Reshaping a minibinder against the Thoeris protein ThsB

Target, a bacterial ThsB TIR-like domain-containing protein: MANHAVFISYDHSEDVHYKRLLEAWDANSNFDFQFENHSVRQPINSTYAPAIKTAITKKMQNASHLLVIVGAKSYTSSWIEWEINKAKELGLKIAAVKINSTYSSPTNLLGCGTSWATSFTKDKIIEALNKA

Starting minibinder, 90 residues: SNGLSGPALEALKKKMQKEIAETRFHFLEQYKKTGDDQHLEHIIAIAEAAKVNQRESNKKVLAALKKVSRNSAVKKRLKRVLRRKIRESQ

Predicted complex (target, then binder):
Amino acid sequence: MANHAVFISYDHSEDVHYKRLLEAWDANSNFDFQFENHSVRQPINSTYAPAIKTAITKKMQNASHLLVIVGAKSYTSSWIEWEINKAKELGLKIAAVKINSTYSSPTNLLGCGTSWATSFTKDKIIEALNKA
Amino acid sequence: SNGLSGPALEALKKKMQKEIAETRFHFLEQYKKTGDDQHLEHIIAIAEAAKVNQRESNKKVLAALKKVSRNSAVKKRLKRVLRRKIRESQ
Repeated sequence: MANHAVFISYDHSEDVHYKRLLEAWDANSNFDFQFENHSVRQPINSTYAPAIKTAITKKMQNASHLLVIVGAKSYTSSWIEWEINKAKELGLKIAAVKINSTYSSPTNLLGCGTSWATSFTKDKIIEALNKA
Repeated sequence: SNGLSGPALEALKKKMQKEIAETRFHFLEQYKKTGDDQHLEHIIAIAEAAKVNQRESNKKVLAALKKVSRNSAVKKRLKRVLRRKIRESQ
């Protein structure tokens, strides 16, 4: 069984249910990927941020892909911005999906070869991950 | 081997049941607010993929759907899926 880990970058307070939907799809699917569960509830400028960044970096070092869930607040999220930049630095393949086509993408997700799912569905997300 | 014991396995199943139910309720609330059938499609996907017993959550969602006046092909399909899952989970 291939051990391809996908790190999910998402805004926990807004979008956790979409991350849980992905996990539900994965529980009995033939994804060739394992989704890494991560939840960040501390501000990026808190005293906890260095430890959180270290933990995220270790998880990304074991991942092949970043999947960004773009929700209503994603484009202003400092953690998502940081996670995208870290994934670029580490050479992860990057896929993304908007919960709603009207939501704004984080700026640093643009112009870097991101593989976009055309809708928030199991098949389109799998397609985007495979094409990345 | 993942070797989970009986009590640890039951605790995991309960946690999964709670999280799945919370997420289905979220999509139901989004449907009530927006009328967007996409949210019902997400509930269908969760119901079809669930590996833990969701009988009570399925009953609650079905009851809530019956109170919503909007009708659509997706709503009809979700009701059918929930009724089937409730029957299967006796």

The site lay mostly on a helical stretch of the target, taking in His17, Tyr18, Arg20, Leu21, Ala24, Trp25 and Ala27, with Asn28 beside them and the loop residues Phe120 and Thr121 nearby. The starting binder's first helix faced the target's His17, Tyr18, Arg20 and Leu21, while its second helix met Leu21, Trp25 and Phe120.

Each variant carried one replacement in the best design so far, called the incumbent. Every structure and every change in binding here came from a computer model, and none was measured.

Variant 1. Lys51Glu reversed the charge of a binder loop residue that rested against the target's Asn28 and hydrogen-bonded to it. Set beside the incumbent, the variant was predicted to bind about the same. Glu51 made no lasting contact with the target, which suggested that the link to Asn28 had been worth little. The starting design remained the incumbent.

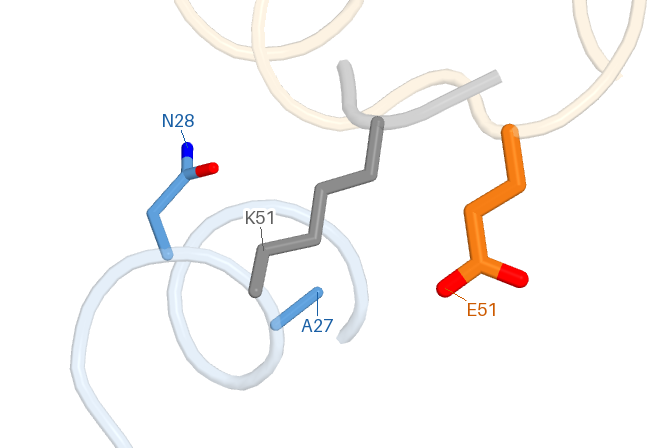
Lys51Glu near the target's Ala27 and Asn28, with the old side chain in gray, the new one in orange and target residues in blue. Each close-up shows one of several predicted models, with close polar atoms joined by dashes; the discussion ignores those that don't recur across predictions.

Variant 2. Phe27Ile changed a ring on the binder's first helix that lay against the target's His17, Tyr18 and Leu21. Against the target, this made for a far worse predicted binder. The model could not settle on a reliable complex, so the new contacts were unknown. A shorter, branched side chain probably could not cover the same surface, and Phe27 stayed.

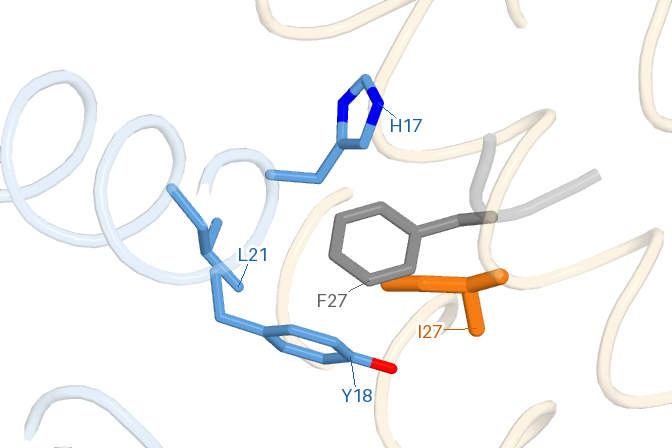
Phe27Ile with the target's His17, Tyr18 and Leu21.

Variant 3. His26Phe altered the neighboring binder residue, which leaned on the target's His17. With this replacement, the binder was predicted to hold the target more firmly. Phe26 kept the His17 contact and also reached the target's Tyr18. A larger, less polar ring plausibly suited these aromatic neighbors better, and the variant became the incumbent.

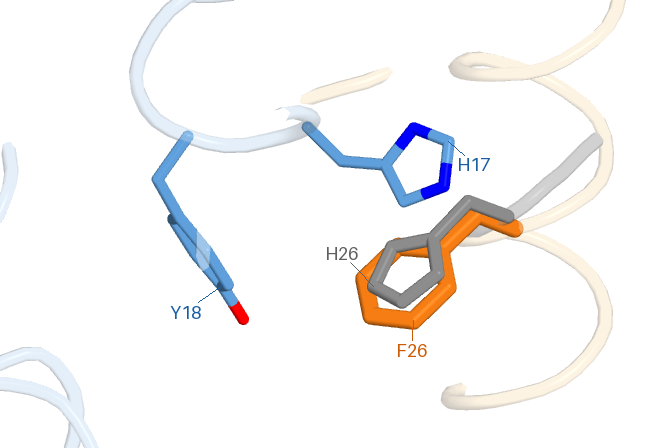
His26Phe with the target's His17 and Tyr18.

Variant 4. Ala49Met lengthened a side chain on the binder's second helix that sat against the target's Ala24. Compared with the incumbent, the variant was predicted to bind more weakly. Met49 touched the target's Asn28 as well as Ala24, but the added contact did not pay off, perhaps because a long, flexible chain fitted awkwardly where the helices came close. Ala49 was retained.

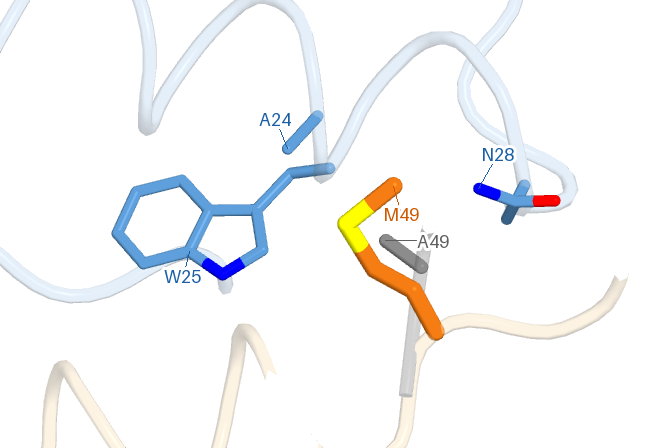
Ala49Met with the target's Ala24, Trp25 and Asn28.

Variant 5. Phe26Leu put an aliphatic side chain in place of the binder ring that met the target's His17 and Tyr18. The result was a far worse binder in the model, and no dependable docking emerged. Since even the polar histidine had supported a complex here, the flat ring seemed to matter more than hydrophobicity alone. The incumbent kept Phe26.

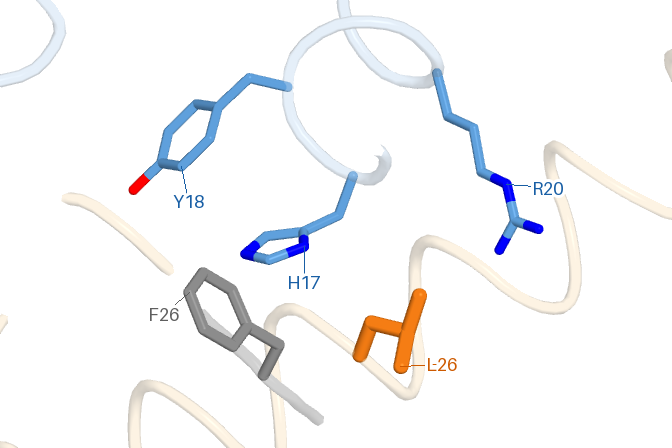
Phe26Leu with the target's His17, Tyr18 and Arg20.

Variant 6. Glu48Leu removed a charge from the binder's second helix, at a position with no persistent target contact. With leucine there, the binder was expected to hold the target about as firmly as before. Leu48 found no partner either, so it presumably had no target surface to bury against. The replacement was not carried forward.

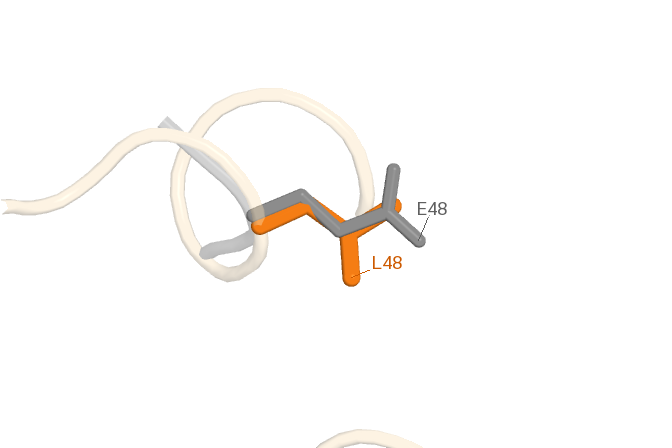
Glu48Leu, with no target residue near enough to be drawn.

Variant 7. Phe26Ala cut the binder's ring against the target's His17 and Tyr18 down to a methyl group. Next to the incumbent, this variant was predicted to bind far more weakly. Its placement on the target was too uncertain to read, but alanine likely left bare the surface that the ring had covered. Phe26 remained.

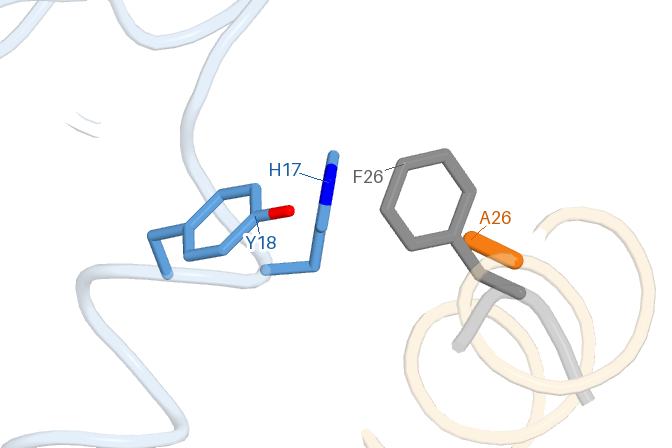
Phe26Ala with the target's His17 and Tyr18.

Variant 8. His42Arg changed a residue on the binder's second helix that, in the incumbent, rested on the target's Leu21. Against the target, the replacement made for a far better predicted binder. Arg42 still lay on Leu21 and also hydrogen-bonded to the backbone of the target's Phe120. Elsewhere, the binder's Thr23 gained a hydrogen bond to the target's Arg20, while the binder's Ile46 lost touch with Leu21. Arginine probably suited the spot because its long stem could cover a hydrophobic residue while its tip reached the loop, though the wider adjustment may have helped too. This became the incumbent, carrying both Phe26 and Arg42.

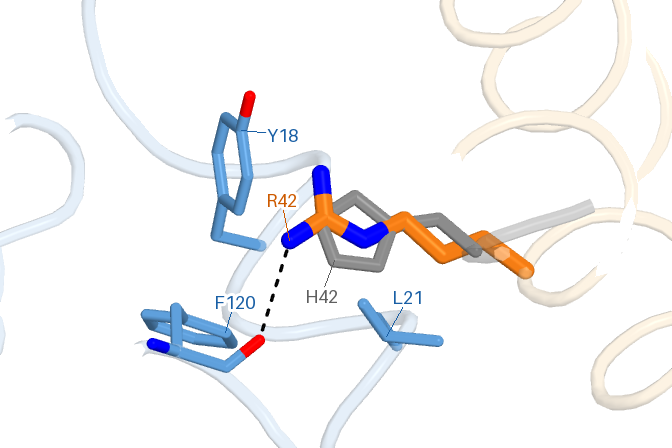
His42Arg with the target's Tyr18, Leu21 and Phe120.

Variant 9. Ala49Gly stripped the binder of the methyl group that met the target's Ala24. With glycine, the binder held the target less firmly in the model. Gly49 only grazed the target's Ala24, Ala27 and Asn28, and glycine also tends to loosen a helix. Taken with the methionine result, this pointed to a position suited to a small side chain, and Ala49 stayed.

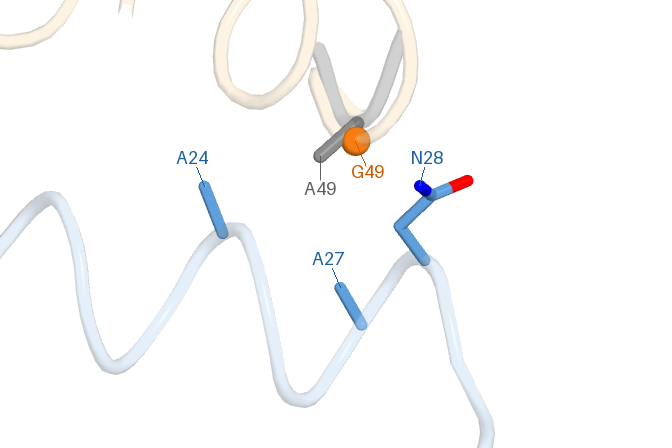
Ala49Gly with the target's Ala24, Ala27 and Asn28.

Variant 10. Glu19Asp shortened an acid on the binder's first helix that lay against the target's Arg20, forming a salt bridge and a backbone hydrogen bond with it. The variant and the incumbent were predicted to bind about equally. Asp19 preserved all of these interactions, so the exact length of the acid apparently mattered little. The incumbent kept Glu19.

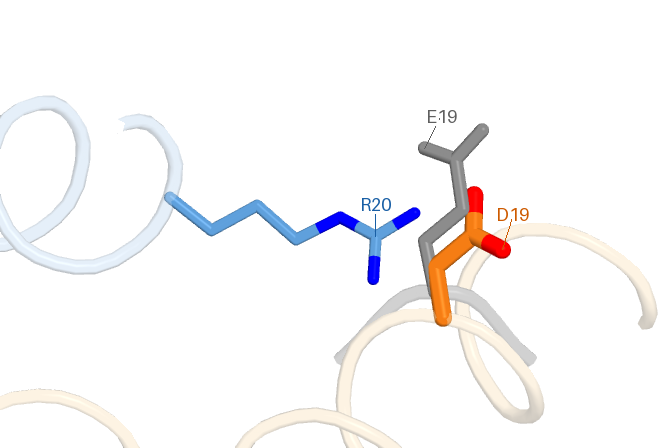
Glu19Asp with the target's Arg20.

Variant 11. Ala45Val enlarged a residue on the binder's second helix that by now only brushed the target's Ala24 and Trp25. This made for an essentially unchanged predicted binder. Val45 sat more fully against both and gained a backbone hydrogen bond with the target's Asn28. The contacts did not explain why no benefit followed, and Ala45 was kept.

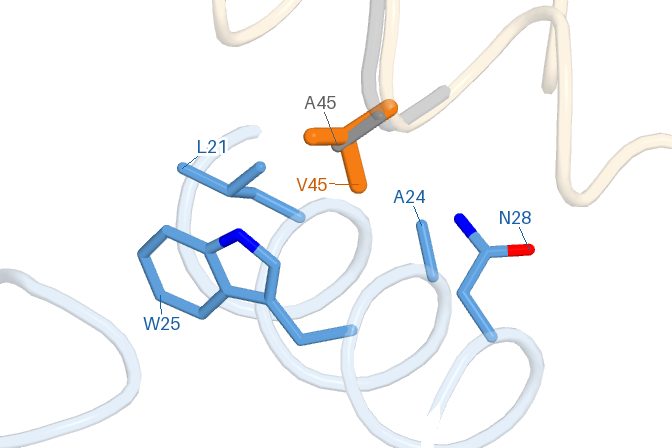
Ala45Val with the target's Leu21, Ala24, Trp25 and Asn28.

Variant 12. Phe27Trp enlarged the binder's ring against the target's His17, Tyr18 and Leu21. With tryptophan, the binder was predicted to grip the target less firmly. Trp27 touched the same residues, so the contacts alone did not account for the drop. An aromatic side chain may have been enough to preserve the docking, with the bulkier one fitting less neatly. Phe27 remained.

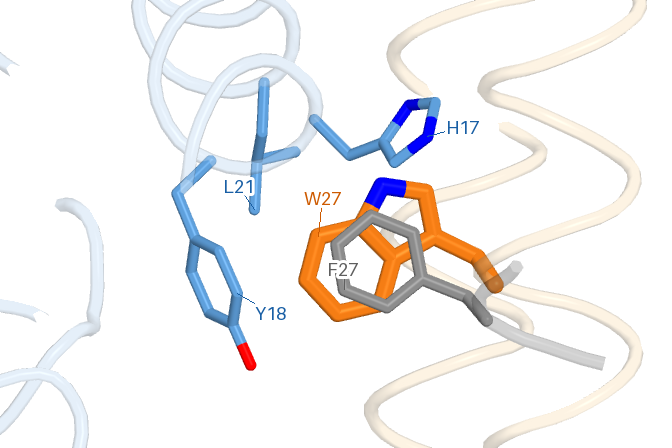
Phe27Trp with the target's His17, Tyr18 and Leu21.

Variant 13. Phe27Leu offered an aliphatic side chain to the same target patch of His17, Tyr18 and Leu21. Relative to the incumbent, the variant's predicted binding was far weaker, and the model gave no trustworthy arrangement of the two proteins. Leucine and isoleucine had both cost much more than tryptophan, which suggested a need for a broad aromatic face. The replacement was dropped.

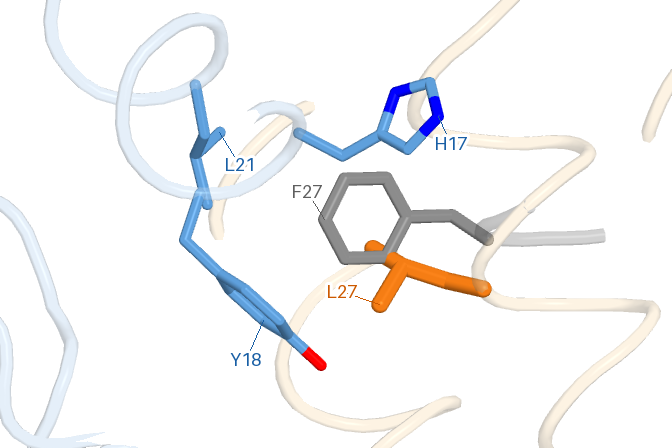
Phe27Leu with the target's His17, Tyr18 and Leu21.

Variant 14. Glu19Arg reversed the charge of the binder acid that paired with the target's Arg20. Against the target, it made for a far worse binder by the model's estimate. Arg19 still lay against Arg20, but the salt bridge and backbone hydrogen bond were gone, and positive charges now sat close together. Lost attraction and added repulsion were the likely causes, consistent with aspartate having been tolerated. Glu19 stayed.

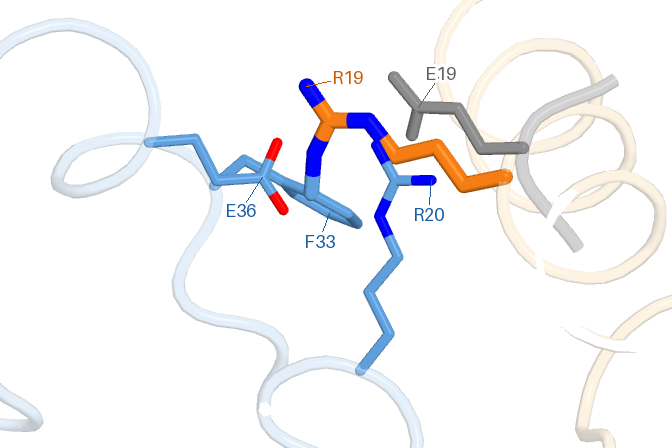
Glu19Arg with the target's Arg20, Phe33 and Glu36.

Variant 15. Ala45Leu placed a larger side chain where the binder's alanine lightly touched the target's Ala24 and Trp25. With it, the binder was expected to hold the target less firmly. Leu45 pressed against both residues, without the Asn28 hydrogen bond seen with valine. The space perhaps had room for valine but was crowded by leucine, and the incumbent kept Ala45.

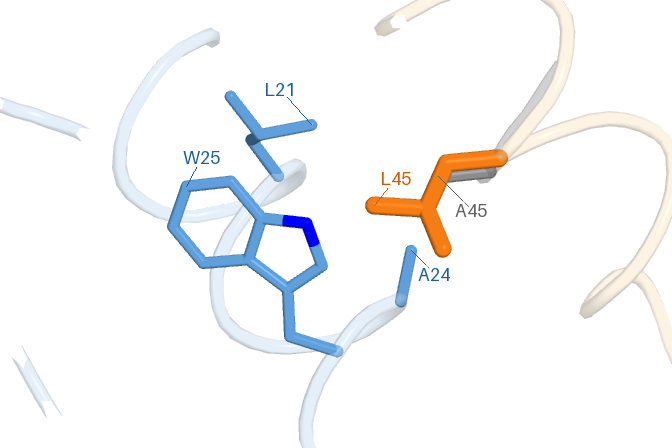
Ala45Leu with the target's Leu21, Ala24 and Trp25.

Variant 16. Thr23Gln lengthened a residue on the binder's first helix that nestled against the target's His17 and Arg20 and hydrogen-bonded to both. Against the incumbent, the variant was predicted to bind far more weakly. No convincing complex was found. Glutamine can also form hydrogen bonds, but its polar end probably extended too far for a spot that the compact threonine filled. Thr23 was retained.

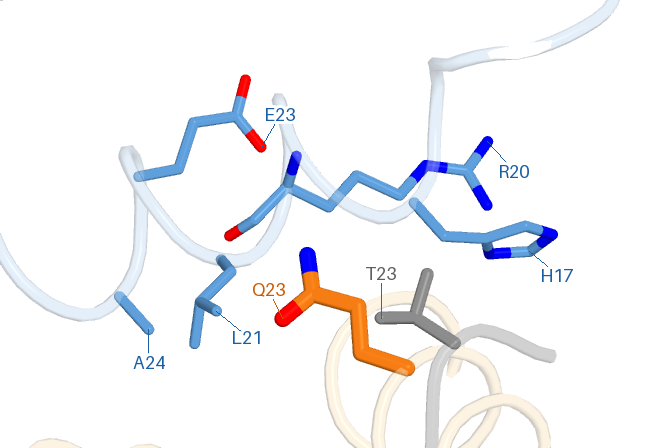
Thr23Gln with the target's His17, Arg20, Leu21, Glu23 and Ala24.

Variant 17. Phe26Ile put a branched side chain in place of the binder's ring on the target's His17 and Tyr18. It made for a far worse predicted binder, with no reliable position on the target. Like leucine and alanine, isoleucine lacked the flat ring shared by histidine and phenylalanine, the likeliest reason for the loss. The incumbent stood.

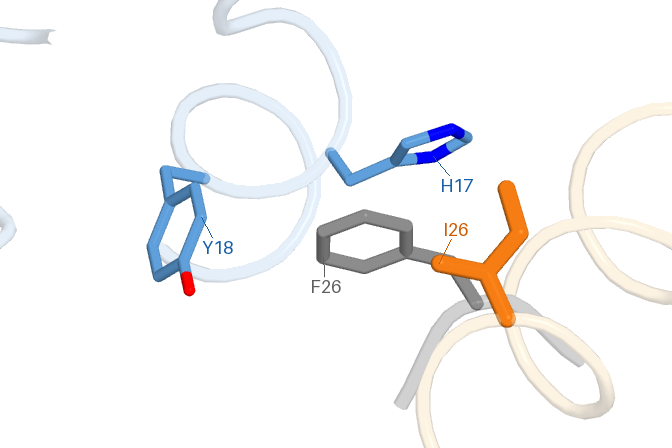
Phe26Ile, laid onto the incumbent's pose, with the target's His17 and Tyr18.

The best design overall was variant 8, which combined His26Phe and His42Arg. It had a confidently modelled interface and was predicted to bind far better than the starting design.

Final sequence: SNGLSGPALEALKKKMQKEIAETRFFFLEQYKKTGDDQHLERIIAIAEAAKVNQRESNKKVLAALKKVSRNSAVKKRLKRVLRRKIRESQ

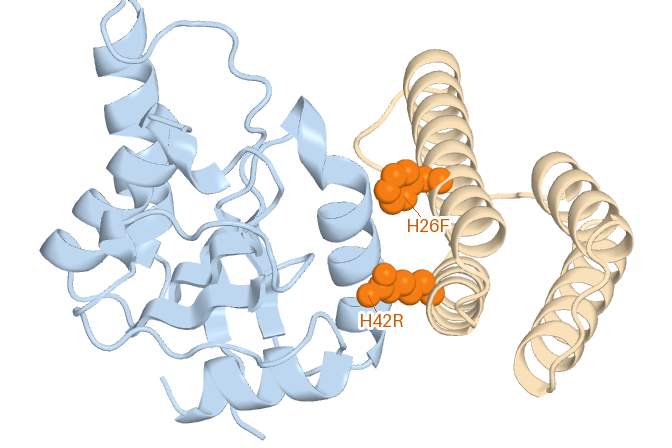
The whole final complex, with the target in pale blue, the binder in pale orange and the side chains that differ from the start as orange spheres.

For this target, the predictions favored an aromatic core on the binder's first helix, with phenylalanine at positions 26 and 27 covering the target's His17, Tyr18 and Leu21. Beside it, they favored a compact threonine at 23, bonding to the target's His17 and Arg20, and an acid of either length at 19 facing Arg20. The binder's Glu22 also formed a salt bridge with Arg20, though it was never varied.

On the binder's second helix, the predictions favored arginine at 42, lying across the target's Leu21 and reaching the backbone of Phe120. Near the target's Ala24 and Trp25 they preferred small side chains: alanine at 49, and alanine or valine at 45. The replacements tried at binder positions 48 and 51 made little difference. The choices to avoid, on these predictions, were aliphatic residues at 26 or 27, tryptophan at 27, glutamine at 23, a positive charge at 19, leucine at 45, and methionine or glycine at 49.